The nanobody in this tutorial covers a mixed surface on arsenate reductase from Bacteroidota: a short stretch of strand with neighbouring helices and loops, where hydrophobic side chains lie among charged ones, many of them lysines and arginines.

Target sequence: MKIEQPLLQIYHNTHCSKSRECLAFLKKEHLPIEIIDYLKNPPTVAQIKDLLHKLGIKPLELVRKKEAIWKEVGSDSLSEEQIIELLHQYPKLIERPILIQGDKAIIARPLSIAQDWLKEQK

Starting nanobody: EVQLVESGGGVVQPGGSLRLSCAASGFTDFDGLMYWYRQAAGIERELIASILSAVYTKYVDSVKGRFTISRDNSENTMYLQMNSLRAEDTGLYYCAKENFDDPDDAVNDEDALYWGQGTLVTVSS

Computed backbone of the complex, before any changes:
């Protein structure tokens, strides 16, 4: 029986050491990967909802609360729809890196967790 | 000032159980990824479990089904329930939390995390 794997995608930030470490690992393993430069090409609201579903988390859990912009416009009391809109408007708020394959996703922090997750996908 | 303080370590027999606690203080926000690491004598620290929320937990294969990570944000505390303990689980157990104040220029993983002091778990007959 032959099973093809869905294309692996990475939400990548070149200024993030964990994101660079993860991408370097994927390239070293010669894994075919689509790089999503989510800061240059922000995900749509629909794409963020899909990502949250694949991760199995609530919108607030995807937020990097230490970012300066969150301190200006964010709040834990916002509705989920409002938080998703903020993630769309300010993609720097999105935790990274994220690996996506098929209907599943993982926050690849630290890299060793992502390595185990990728083994389980096969 | 931020602090992580582990407790609950001790000496147990193989097959026994322990519950570790990690009390956090001084953080503006307790949310975000937290971790348990362990270090056996003479080897590097290894990740064993991570938690973002009650529905987002990850484990390395060696502890799956035996260890359960959890957190109580109202108490600013993370826990590790360790069941069916084995001799190879012996080591110094650390909790760790992401250092969001310096996210993009960390030199290595250990510099990018706040660490506790560790609590010793000894599994021996």
């Amino acid at each position: 029986m032959k099973i093809e794997q869905p294309l692996l995608q990475i939400y990548h930030n070149t200024h993030c050491s964990k994101s660079r470490e993860c991408l370097a690992f994927l390239k070293k393993e010669h894994l075919p990967i689509e790089i999503i430069d989510y800061l240059k090409n922000p995900p749509t609201v629909a794409q963020i909802k899909d990502l949250l579903h694949k991760l199995g988390i609530k919108p607030l859990e995807l937020v990097r609360k230490k970012e300066a912009i969150w301190k200006e416009v964010g709040s834990d009391s916002l509705s989920e729809e409002q938080i998703i809109e903020l993630l769309h408007q300010y993609p720097k708020l999105i935790e990274r890196p994220i690996l996506i394959q098929g209907d599943k996703a993982i926050i690849a922090r630290p890299l060793s967790i992502a390595q185990d997750w990728l083994k389980e996908q096969k | 000032e931020v602090q992580l303080v582990e407790s609950g370590g001790g000496v147990v027999q193989p097959g026994g159980s322990l519950r570790l606690s990690c009390a956090a203080s001084g953080f503006t926000d307790f949310d975000g990824l937290m971790y348990w690491y362990r270090q056996a004598a003479g080897i590097e620290r290894e990740l064993i479990a991570s938690i973002l929320s009650a529905v987002y937990t990850k484990y390395v294969d060696s502890v799956k089904g035996r260890f359960t990570i959890s957190r109580d944000n109202s108490e600013n505390t993370m826990y590790l329930q360790m069941n069916s303990l084995r001799a190879e689980d012996t080591g110094l157990y650390y909790c760790a939390k992401e250092n969001f104040d310096d996210p993009d220029d960390a030199v290595n993983d250990e510099d990018a995390l706040y660490w506790g002091q560790g609590t010793l778990v000894t599994v021996s007959s």

All structures and binding effects here are computed predictions, with no experimental measurements behind them. Residues are numbered sequentially along each chain, without an antibody numbering scheme. Each candidate is made from the working design, the best so far, and compared with it. CDR1, CDR2 and CDR3 are the binder's variable loops.

## Candidate 1

If the binder carried L52→F and K58→Y, both in CDR2, would its binding get stronger?

Prediction: No, it would weaken greatly.

In the starting design, binder L52 rests against target I57 and E61, while binder K58 lies on target I106 and I113. With both made aromatic, the nanobody cannot be placed reliably on the target. Crowding is possible, but this pair does not show which mutation is responsible. The working design stays as it is.

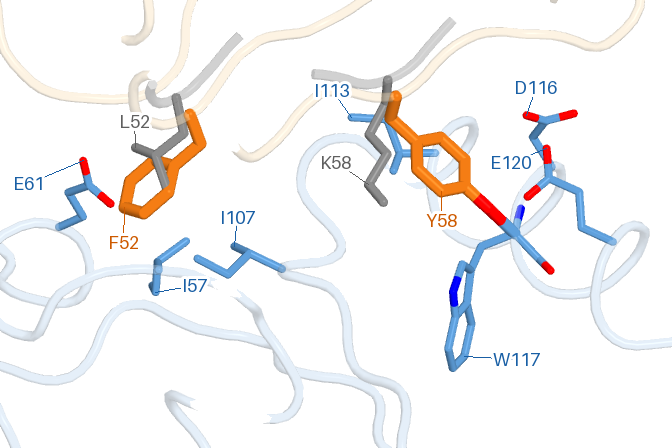
L52→F and K58→Y near target I57, E61, I113 and D116, with old side chains gray, new ones orange and target residues blue. Throughout, dashed lines are the polar contacts of just the one model drawn; some don't hold up in repeat predictions, and the text doesn't count them.

## Candidate 2

In terms of binding, is Y56→H in CDR2 an improvement or a regression?

Prediction: A large regression.

Binder Y56 does two jobs, packing against target I57 and I107 and hydrogen bonding to the backbone of I107, in the strand. The histidine candidate has no dependable bound structure. Its ring is smaller and more polar, so it may fail to cover the isoleucines or reach the backbone. Tyrosine stays.

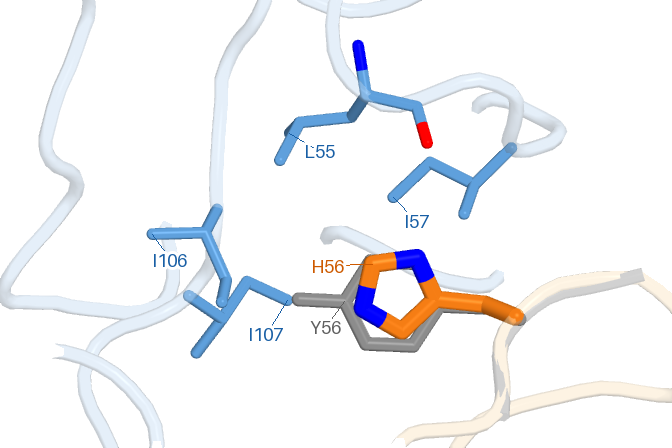
Y56→H, overlaid on the earlier design's pose, with target L55, I57, I106 and I107.

## Candidate 3

Claim: a candidate with L33→W in CDR1 and Y56→L binds about as well as the working design. True or false?

Prediction: False; it binds far worse.

Binder L33 normally leans on target R109, where tryptophan would need more room. Leucine at binder position 56 is hydrophobic, but its side chain cannot hydrogen bond to target I107. Either change could explain why no convincing complex emerges, and neither is kept.

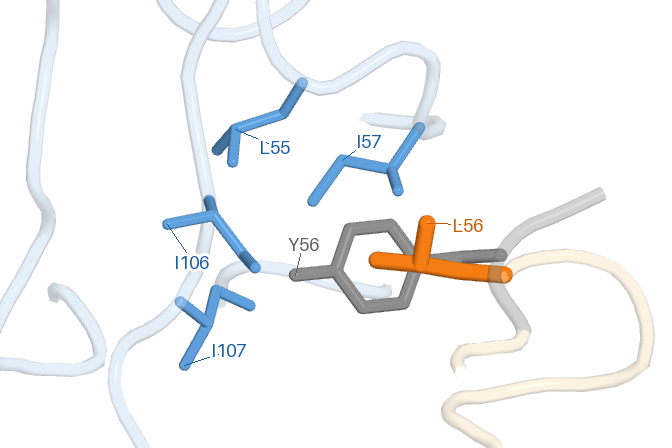
Y56→L, overlaid on the earlier design's pose, beside target L55, I57, I106 and I107.

## Candidate 4

Would you expect E98→D and D109→G, both in CDR3, to loosen the binder's hold?

Prediction: Yes, it loosens sharply.

Binder E98 forms a salt bridge with target R109, and aspartate offers the same charge with less reach. Binder D109 sits near the similarly charged target E21, so glycine might relieve repulsion, though it also makes a loop more flexible. The candidate's placement is too uncertain to check either idea, and the two effects cannot be separated. Both mutations are dropped.

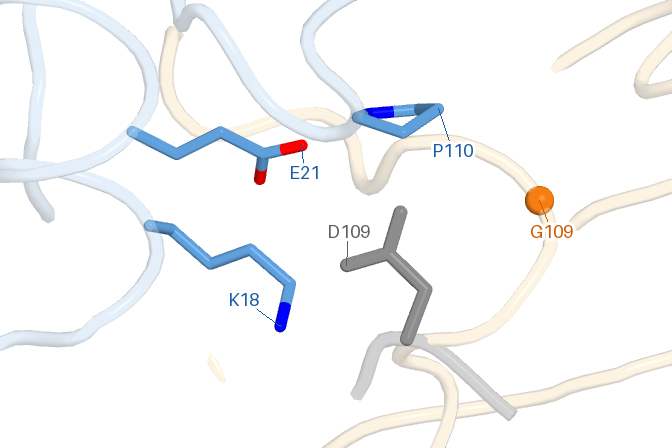
D109→G, laid onto the earlier design's pose, with target K18, E21 and P110.

## Candidate 5

How is the thermodynamic favourability of binding affected by D29→W in CDR1 together with Y56→Q?

Prediction: It goes down steeply.

Binder D29 pairs with target K65, although it also lies near the negative target D76. Tryptophan cannot make that salt bridge, and glutamine lacks the ring that binder Y56 sets against target I57 and I107. Either loss may matter, but there is no trustworthy bound model to inspect. The working design is unchanged.

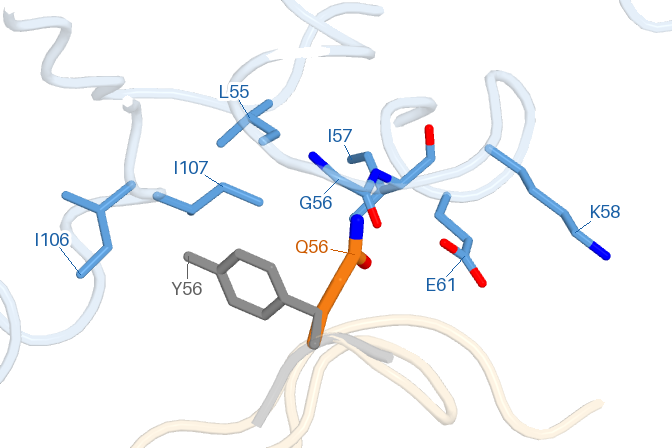
Y56→Q, laid onto the earlier design's pose, near target L55, I57, E61 and I107.

## Candidate 6

What is your verdict on K58→Y in CDR2 with D102→A in CDR3: a help, a hindrance, or neither?

Prediction: A help.

Binder K58 lies against target I106 and I113. Tyrosine gives up I106, keeps I113, and adds packing and a hydrogen bond with target D116. A ring tipped with a hydroxyl plausibly suits this partly hydrophobic, partly acidic helix.

Binder D102 has no steady partner, and alanine only grazes target K66. Elsewhere, binder D104 comes near the like charge of target E67. This candidate alone cannot divide the credit, and both mutations enter the working design.

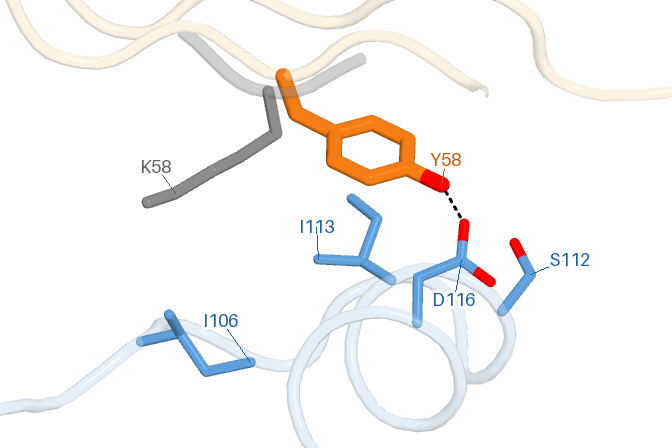
K58→Y with target I106, S112, I113 and D116.

## Candidate 7

If the binder carried A112→S in CDR3, would it bind more strongly?

Prediction: Yes, binding would get stronger.

Serine adds a hydroxyl to a small side chain, but neither the old nor the new residue touches the target consistently, so the contacts do not explain the gain. A112→S is carried forward with K58→Y and D102→A.

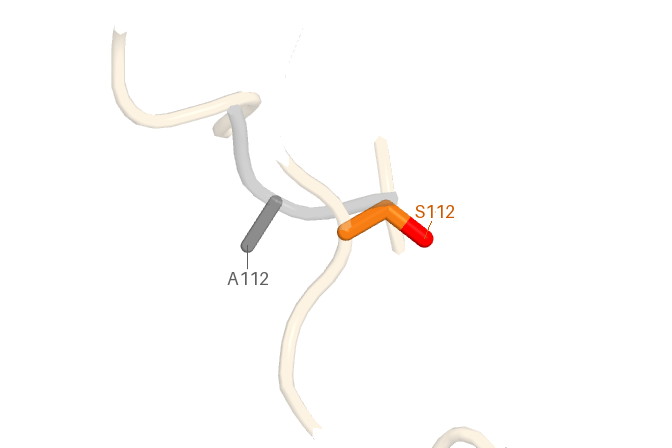
A112→S on the binder, with no target residue close enough to be drawn.

## Candidate 8

Is Y56→R an improvement or a regression in binding over the updated working design?

Prediction: A severe regression.

Binder Y56 now nestles against target L55 and I57, still hydrogen bonded to the I107 backbone. Arginine can donate hydrogen bonds, but its flexible, charged side chain probably suits these hydrophobic neighbours poorly. No reliable binding arrangement appears, and the mutation is discarded.

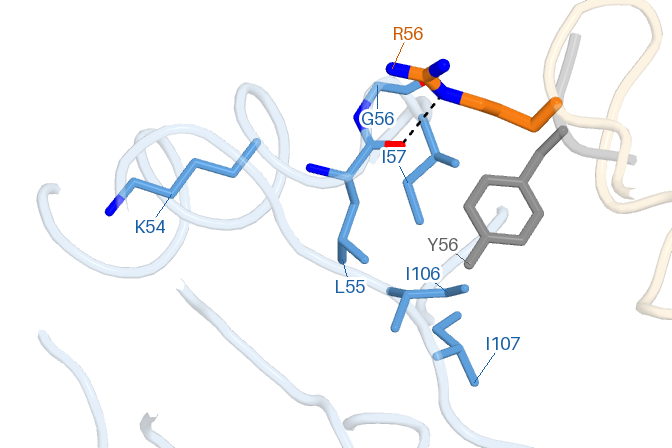
Y56→R among target K54, L55, I57, I106 and I107.

## Candidate 9

Claim: Y35→L in CDR1 leaves binding about equal to that of the working design. True or false?

Prediction: False; the candidate binds much worse.

Binder Y35 covers R109 and P110 in a target loop. Aromatic rings often stack well on arginine and proline, and branched leucine may be a poor substitute for that flat face. With leucine, the nanobody's position on the target becomes uncertain. Y35 is retained.

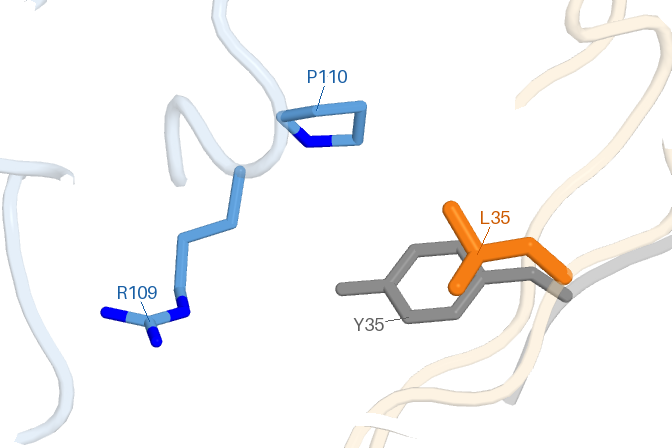
Y35→L beside target R109 and P110.

## Candidate 10

Would you expect Y56→H to loosen the hold now that the binder carries Y58, A102 and S112?

Prediction: Yes, it loosens greatly.

As in candidate 2, histidine yields no credible complex. The mutations gained since then apparently cannot make up for tyrosine's packing on target L55 and I57 and its bond to the I107 backbone. The working design keeps Y56.

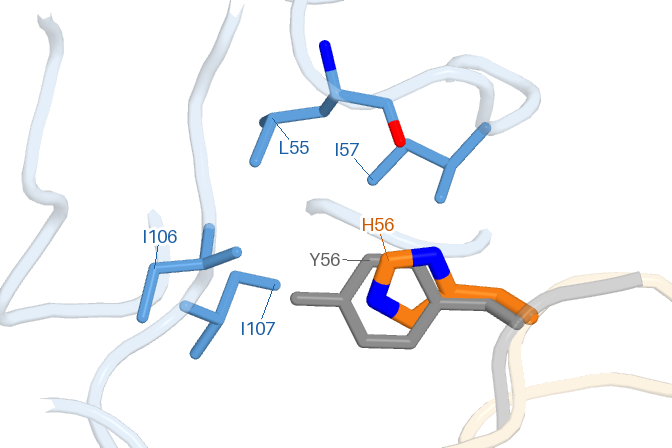
Y56→H with target L55, I57, I106 and I107.

## Candidate 11

What does Y56→N do to the thermodynamic favourability of binding?

Prediction: It goes down substantially.

Asparagine can form hydrogen bonds, but it is probably too short to reach the target I107 backbone as tyrosine does, and it offers little hydrophobic surface to target L55 and I57. The candidate's contacts cannot be assigned with confidence, and it is set aside.

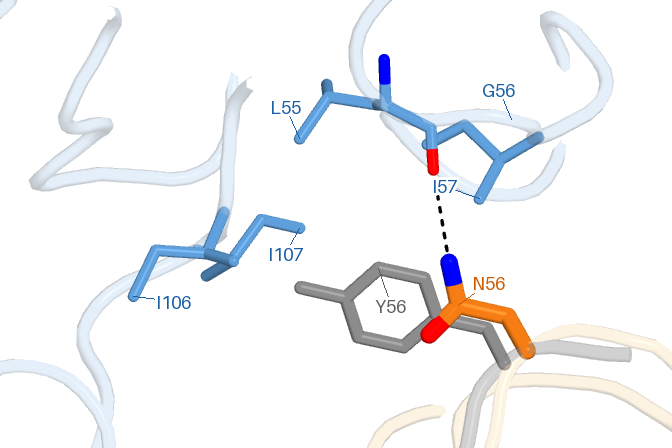
Y56→N near target L55, G56, I57, I106 and I107.

## Candidate 12

Is F100→P in CDR3 a help, a hindrance, or neither for binding?

Prediction: A help.

Binder F100 presses against target R64 and K66, whereas proline only brushes K66. The gains appear elsewhere in the loop. The backbone of binder A102 hydrogen bonds to target K66, binder D104 and target S17 bond backbone to backbone, and binder D109 forms a salt bridge with target K18. A salt bridge between binder D111 and target R109 is lost.

Proline restricts the backbone, so it may favour a loop shape that presents its neighbours better. F100→P joins the working design.

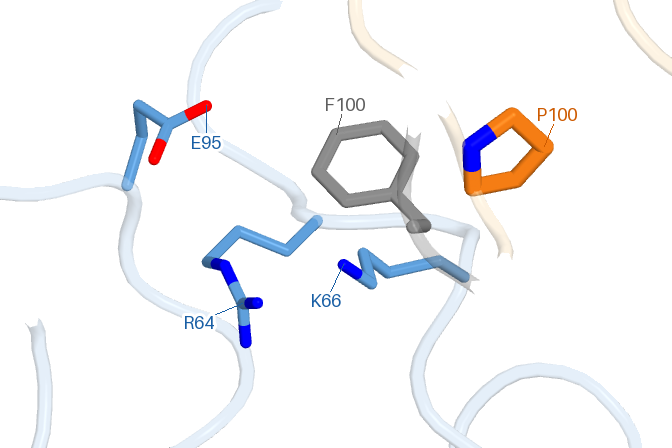
F100→P with target R64, K66 and E95.

## Candidate 13

If the binder carried Y58→K, restoring the starting residue, would its binding get stronger?

Prediction: No, it would weaken instead.

Lysine regains target I106 and keeps I113, but loses the packing and hydrogen bond with target D116. This single mutation isolates position 58 as candidate 6 does not, showing that tyrosine contributes to predicted binding in the current design. It also suggests that L52→F, alone or in combination, is the difficulty in candidate 1. Y58 stays.

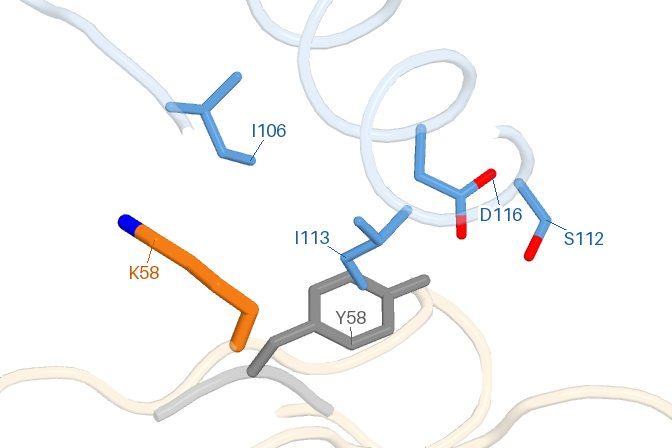
Y58→K beside target I106, S112, I113 and D116.

## Candidate 14

For binding, is Y58→H an improvement or a regression over the working design?

Prediction: A regression.

Histidine still touches target I113 but, like lysine, lacks tyrosine's contacts with target D116. Binder Y56 picks up packing against target L55, which evidently does not compensate. The two replacements suggest that reaching D116 is what sets tyrosine apart, and the working design keeps it.

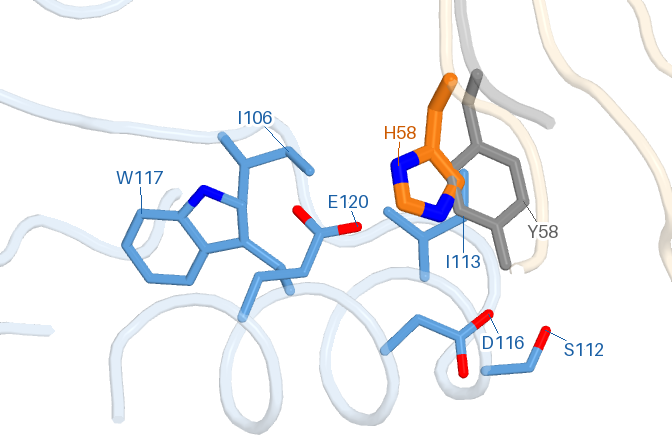
Y58→H near target I106, I113, D116, W117 and E120.

## Candidate 15

Claim: a candidate with Y56→W in CDR2 and A106→L in CDR3 binds about as well as the working design. True or false?

Prediction: False; it binds far worse.

Binder Y56 contacts target I57 and the I107 backbone, while the backbone of binder A106 hydrogen bonds to target S17. Tryptophan is bulkier than tyrosine and places its hydrogen bond donor differently, and leucine could crowd CDR3. No well-defined complex results, and neither mutation can be blamed alone. Both are left out.

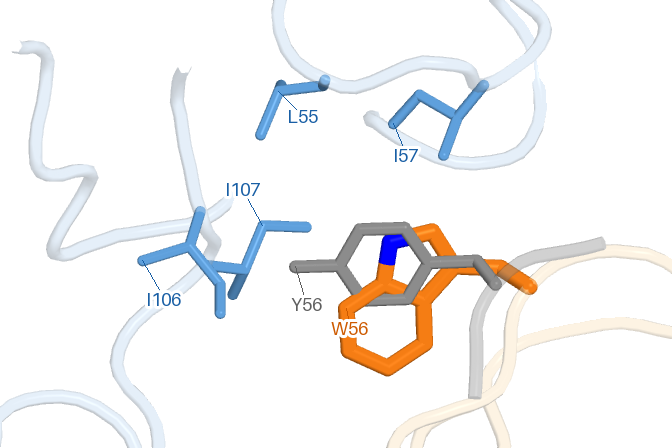
Y56→W with target L55, I57, I106 and I107.

## The resulting design

The best design overall is candidate 12, which carries K58→Y, F100→P, D102→A and A112→S. Its predicted binding is far better than that of the start, and its interface is modelled with moderate confidence.

Final nanobody: EVQLVESGGGVVQPGGSLRLSCAASGFTDFDGLMYWYRQAAGIERELIASILSAVYTYYVDSVKGRFTISRDNSENTMYLQMNSLRAEDTGLYYCAKENPDAPDDAVNDEDSLYWGQGTLVTVSS

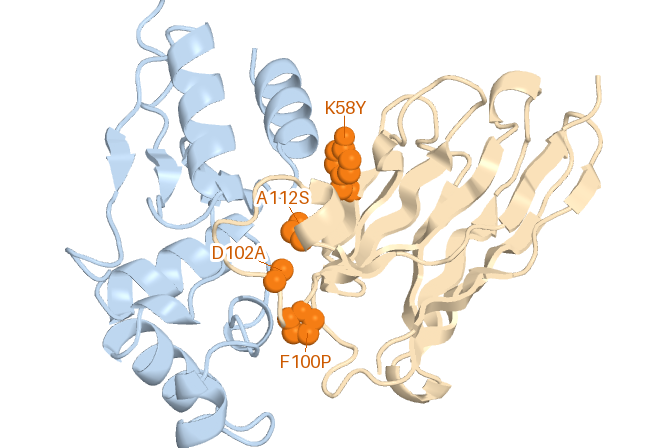
The whole final complex, with the target pale blue, the binder pale orange and the side chains that differ from the start as orange spheres.

## What this target wants

The predictions favour tyrosine at three binder positions, each combining packing with a hydrogen bond in the final model. Y56 meets target I57 and the I107 backbone, Y35 meets target P110 and the R109 backbone, and Y58 meets target I113 and D116. Leucines add packing around them: binder L33 on target R109, framework L47 on target P110 and I113, and binder L52 on target I57 and E61.

The target's basic residues are met by acidic side chains. Binder D29 and D31 pair with target K65, E98 with target R109, D104 with target R64 and R96, and D109 with target K18. In the opposite direction, binder K64 pairs with target E120. None of these salt bridges is tested by a single mutation of its own.

In CDR3, the predictions favour proline at 100, probably for loop shape, and serine at 112, which hydrogen bonds to target K18 in the final model. Alanines at 102 and 106 bond through their backbones, though their individual value is unresolved.

Above all, the predictions argue against replacing binder Y56. Histidine, arginine and asparagine each fare far worse alone, as do leucine, glutamine and tryptophan alongside a second mutation. They also disfavour leucine at 35, lysine or histidine at 58, and the pairs L52→F with K58→Y and E98→D with D109→G.